Student: A phenylalanine stands out near the C-terminus of our target, ribonuclease Y from Bacillota. The target sequence is: MNRFHIIKDIVYDILNNECFGTHRKNGLEHLFNVANMANLLAKTENLDQETAAIIGILHDLATYKFNTSFDHANRSSILAKDILSKSNLFSDAEINLIITAIKNHSFKERIDDKYSELIKNADLLVQHLNEPDALLSKNKQTRLDNLFNKR

The starting minibinder is: MSRERRRRMIAFLAKLFEVLLENYREYAKKMGMTLEEYIAEVSKDPGPARIYNWLKKYYKEFKALQ

The predicted pose of the binder on its target:
């Protein structure tokens, strides 16, 4: 979890300096909530909790840094690669695993690797908890139903 | 949402609350705090407080259904 705190501080610094008002507040809360949810889900699935939390805190950074959801998964993966590489705390294999999960996280209708599935589930679960009465697309409803039926 | 779907969701989220408390107990021990002191400290931040309160709500609902 020491590496998570370093990455979290970088993300929070970006949002505090480059994002303002309700967008900053929403970004800080959303990214941390998804990081925490990914960490919890990783423990139930015997995946690495630190890696899951780092994926969560980075997964949607581009949306808040650039104040647009345009191509947010790809743009967030590019930002994540830059941050992780410059930190010198991660192997190339770890970086590739993290950025792949971030790149895949918006494709909730398909099945990707375990860490991609983890972030898709964490992201969607946080969205649902925040807006429990909002209508979800069929693919998102199916994903939540599958998650709730595990075990 | 059907009753059965909601019941499965509540059970799942209640389990996640137990996992959250496991993490908090480990962290509290490392910090030399009781669990209650640790919860109070982390809940000063809106993000951590929201996750705790969301899962606690569903945990209480789960217990009420037992």

How does it meet that ring?

Tutor: The binder's Met9 and Phe12 both rest against it, at target position 148. The binder's first helix also covers the target's Leu40, Leu41 and Leu125, while its third reaches Phe32, Asn33 and Leu129. Every structure and every gain, loss or tie here is a computed estimate, not a measurement.

Student: With the start as our working design, what does R50E+Y58L do?

Tutor: The modelled interface deteriorates. Glu50 gains a hydrogen bond to the target's Asn33 but brings negative charge near its Glu29, and Leu58 only grazes the target's Leu129, which tyrosine packed against. Repulsion or lost packing could be responsible.

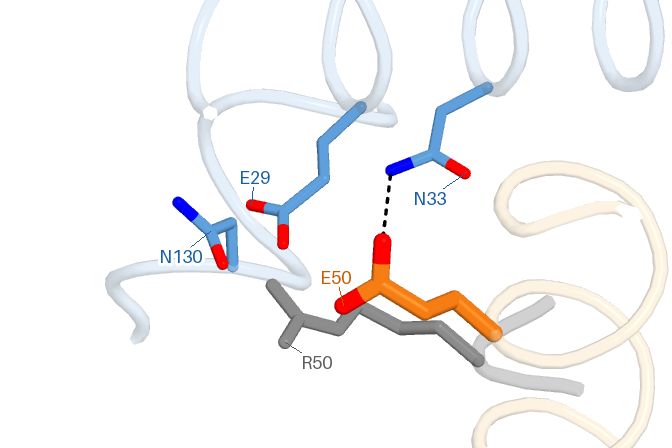
R50E near the target's Glu29, Asn33 and Asn130, with the old side chain gray, the new one orange and target residues blue. The close-ups each come from a single predicted structure, whose polar contacts are dashed; the text follows the consensus of the predictions, so the two can differ.

Student: What about E26L?

Tutor: It is predicted to be harmless, though no help. Leucine gives up the salt bridge to the target's Lys43, so that pairing seems dispensable.

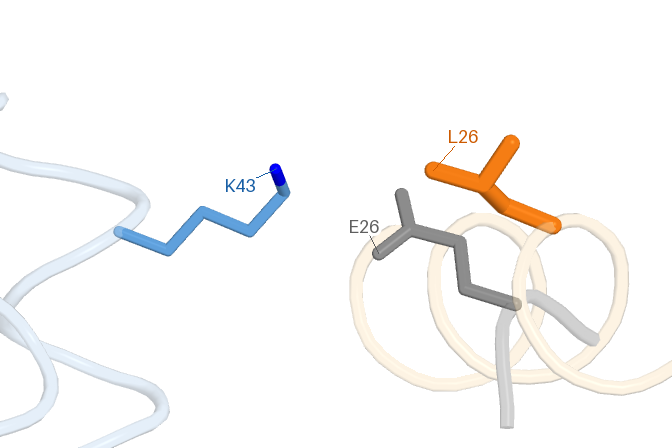
E26L beside the target's Lys43.

Student: And L13V+P46F?

Tutor: The modelled interface holds level. The smaller Val13 leaves the target's Leu125, and binder Leu16 loses target Leu40, while Phe46 makes new contact with the target's Leu28 and Glu29. Gains and losses may cancel.

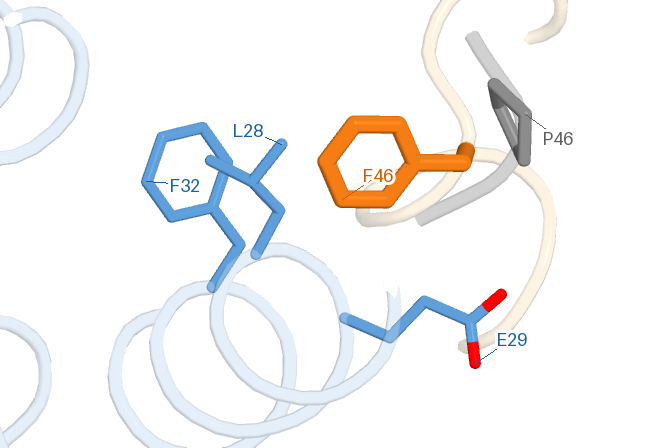
P46F with the target's Leu28, Glu29 and Phe32.

Student: How does E22D+L55K fare?

Tutor: This mutant is far less likely to bind, by the model. Glu22 and Leu55 only brushed the target's Lys43 and Leu40, respectively, and neither replacement holds a contact. Other contacts rearrange, with binder Leu13 leaving target Leu125 and binder Asn23 losing its bond to Lys43. A charge replacing leucine might disturb the binder's own packing, but the edits are not separated.

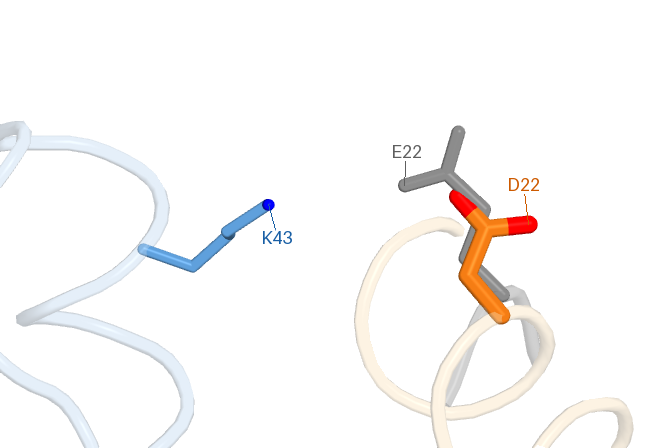
E22D near the target's Lys43.

Student: What happens with Y27F?

Tutor: Predicted binding stays about the same. The edit removes a hydroxyl, and neither ring keeps in contact with the target.

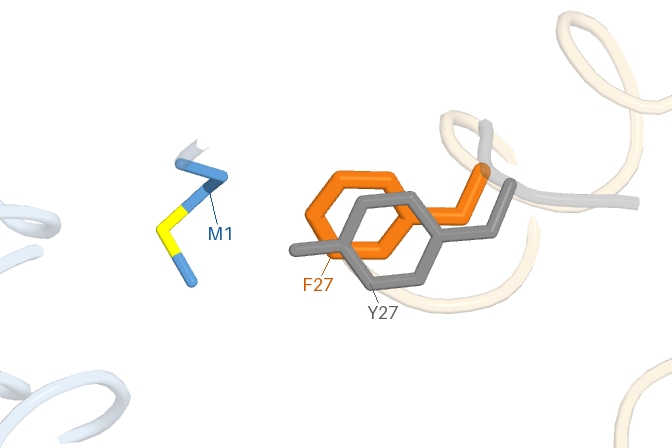
Y27F with the target's Met1.

Student: And I51T?

Tutor: The model finds it neutral. Isoleucine lay against the target's Asn33; threonine instead hydrogen-bonds to its Asn36, while binder Trp54 picks up Asn33. This polar patch seems to accept either arrangement.

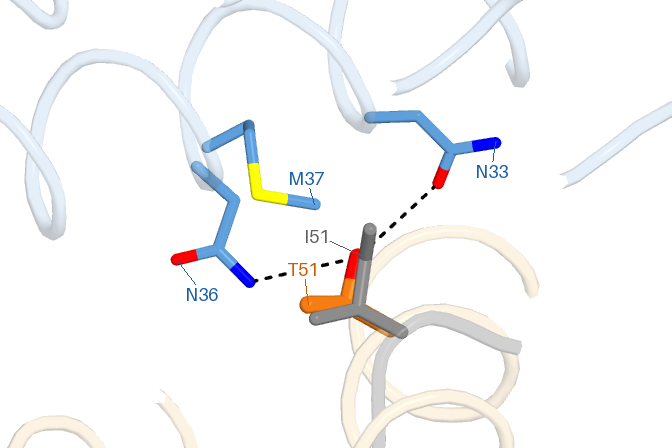
I51T among the target's Asn33, Asn36 and Met37.

Student: What does Y27H+L55I do?

Tutor: It leaves the modelled interface much as it was. His27 stays clear of the target, and Ile55 skims the target's Leu40 as leucine did. Position 55 at least tolerates another branched hydrophobic residue.

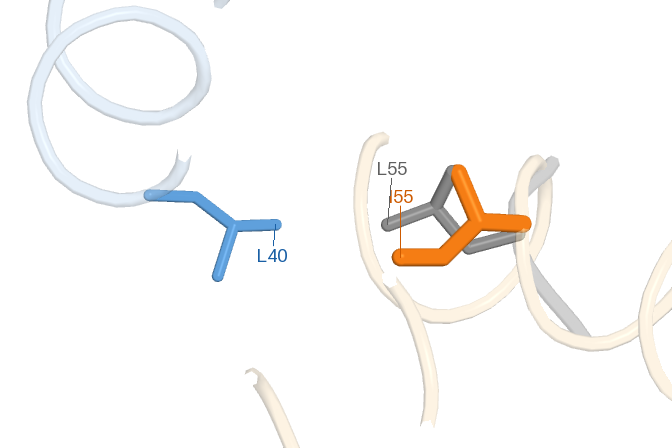
L55I beside the target's Leu40.

Student: Suppose we take R8K+I51T?

Tutor: The pair is predicted to be neutral. Lys8 preserves arginine's hydrogen bond to the target's Asn149, and Thr51 again moves to target Asn36, this time without a hydrogen bond. Binder Lys15 meets the target's Arg151, adding contact but bringing like charges together.

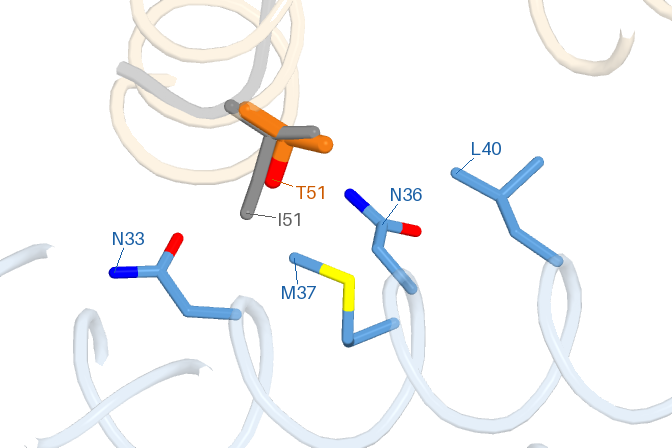
I51T with the target's Asn33, Asn36, Met37 and Leu40.

Student: What about M1Y?

Tutor: The mutant is about as likely to bind, by the model. The binder's methionine hardly reached the target's His128, whereas tyrosine hydrogen-bonds to both His128 and Gln141. Bonds from a probably mobile chain end may be worth little.

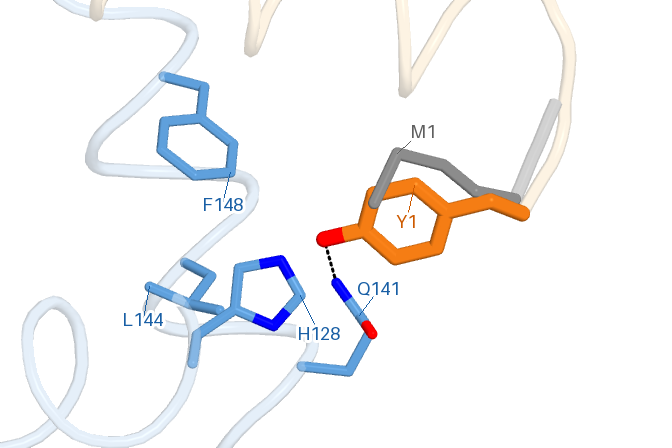
M1Y with the target's His128, Gln141, Leu144 and Phe148.

Student: And F12S?

Tutor: Predicted binding hardly changes. Phenylalanine spanned the target's Leu41, Leu147 and Phe148, and serine keeps only Phe148. New contacts may compensate, including binder Met9 with target His128 and binder Leu13 with Phe148.

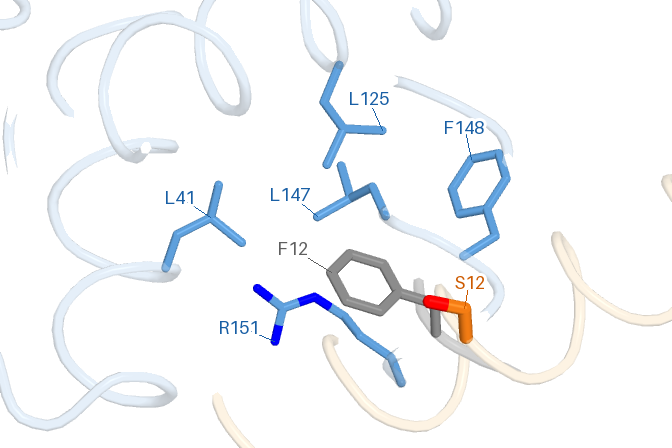
F12S facing the target's Leu41, Leu125, Leu147, Phe148 and Arg151.

Student: How does R5K+Y58W turn out?

Tutor: The modelled interface neither improves nor deteriorates. Lys5, still positive, retains the salt bridge to the target's Asp145. Trp58 has less contact with target Leu129 than tyrosine had, but binder Leu13 shifts there from Leu125.

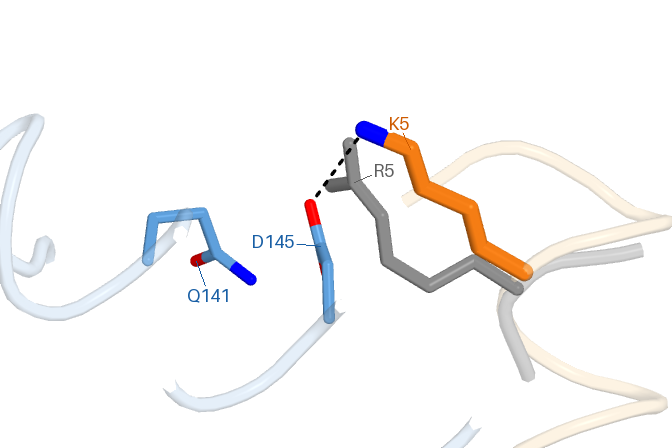
R5K with the target's Gln141 and Asp145.

Student: And M1L+E26D?

Tutor: Together they are predicted to be harmless. Leu1 loses a faint touch on the target's His128, and the shorter Asp26 drops the salt bridge to its Lys43, again at no evident cost.

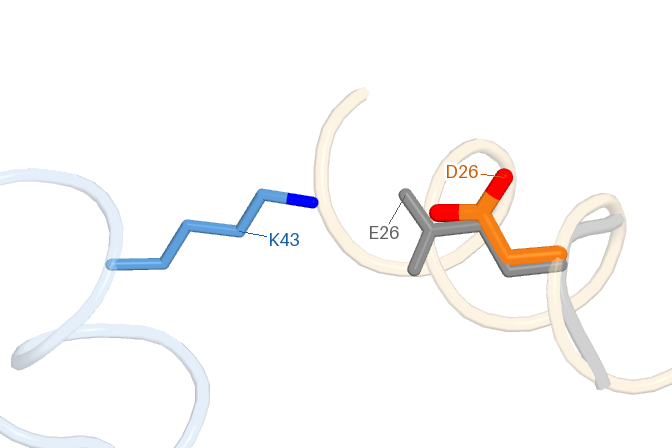
E26D beside the target's Lys43.

Student: What comes of R8F+Y58F?

Tutor: There is no real change in predicted binding. Phe8 lies against the target's Asn149 in place of arginine's hydrogen bond. Phe58 keeps tyrosine's contact with target Leu129, which apparently needs no hydroxyl.

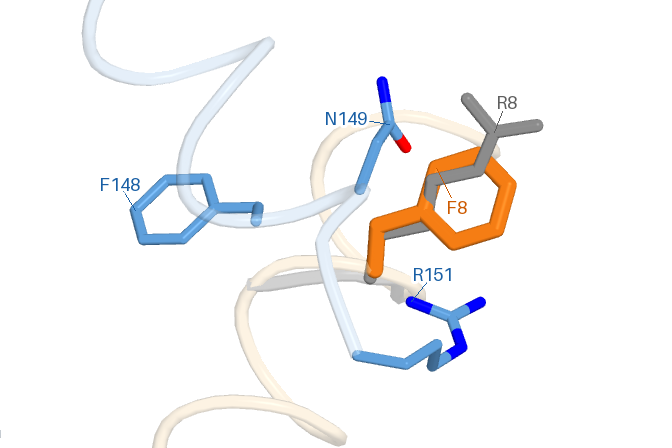
R8F with the target's Phe148, Asn149 and Arg151.

Student: What about W54Y?

Tutor: The model calls it a tie. Tyrosine keeps tryptophan's contacts with the target's Leu129 and Asn130, loses Val126, and hydrogen-bonds to the Leu129 backbone. Binder Tyr58 slips off Leu129, so the new bond may just offset lost packing.

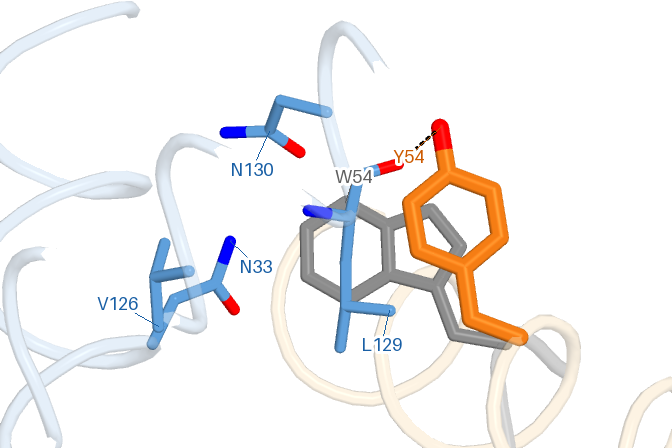
W54Y with the target's Asn33, Val126, Leu129 and Asn130.

Student: And M9K+R50Q?

Tutor: This pair is predicted to strengthen binding, and the mutant becomes the working design. Lys9 keeps methionine's contact with the target's Phe148 and adds packing and a hydrogen bond at its His128, a job suited to a long chain with a polar tip. Where Arg50 made only glancing contacts, Gln50 hydrogen-bonds to target Asn33.

Student: Didn't Glu50 make that bond too?

Tutor: Yes, but glutamine makes it without placing negative charge near the target's Glu29. That may matter, though both came with a second edit, so we cannot assign the credit.

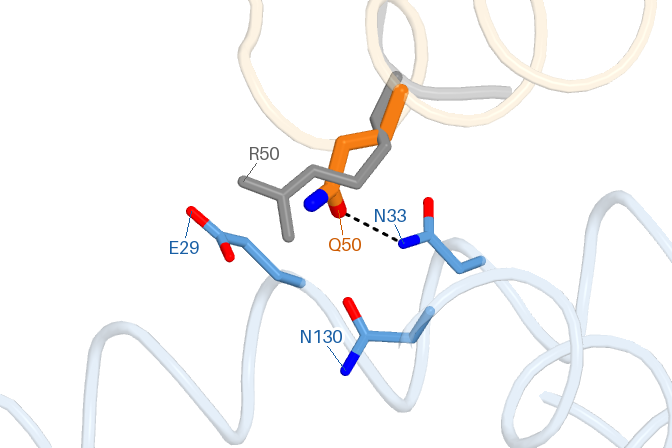
R50Q with the target's Glu29, Asn33 and Asn130.

Student: What does G47A do on that background?

Tutor: The modelled interface improves, and the edit is kept. Glycine scarcely touched the target's Glu29 and Asn33, whereas alanine's methyl group sits against Glu29 and Phe32. It probably fills a small gap and may steady the third helix, since alanine favors helices more than glycine does. The gain comes even though binder Asn23 loses its bond to target Lys43.

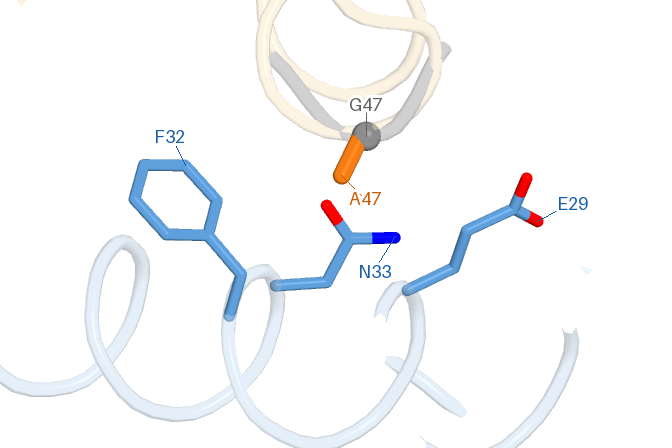
G47A with the target's Glu29, Phe32 and Asn33.

Student: Which design is best overall?

Tutor: The one carrying M9K+G47A+R50Q, which has a confidently predicted interface and is far more likely to bind than the start, by the model. Its sequence is: MSRERRRRKIAFLAKLFEVLLENYREYAKKMGMTLEEYIAEVSKDPAPAQIYNWLKKYYKEFKALQ

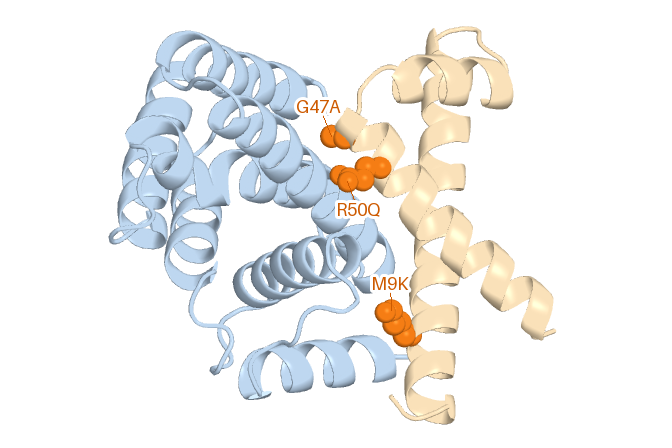
The final complex, with the target pale blue, the binder pale orange and side chains that differ from the start as orange spheres.

Student: So what does this target want from a binder?

Tutor: The predictions favor a first helix that lays hydrophobic residues at 12, 13, 16, 19 and 20 along the target's Leu40, Leu41, Leu125, Leu147 and Phe148, although position 12 tolerates serine. Beside them go a positive residue at 5 for target Asp145 and lysine at 9 for target His128 and Phe148.

On the third helix, they favor alanine at 47 and proline at 48 against the target's Phe32, neutral glutamine at 50 for its Asn33, and aromatic rings at 54 and 58 near its Leu129. Binder positions 1, 8, 26, 27 and 51 accept varied side chains without predicted gain.

They argue against R50E+Y58L and especially E22D+L55K. By inference, avoid an acid facing the target's Glu29 and a charge at binder position 55, remembering that neither was tested alone.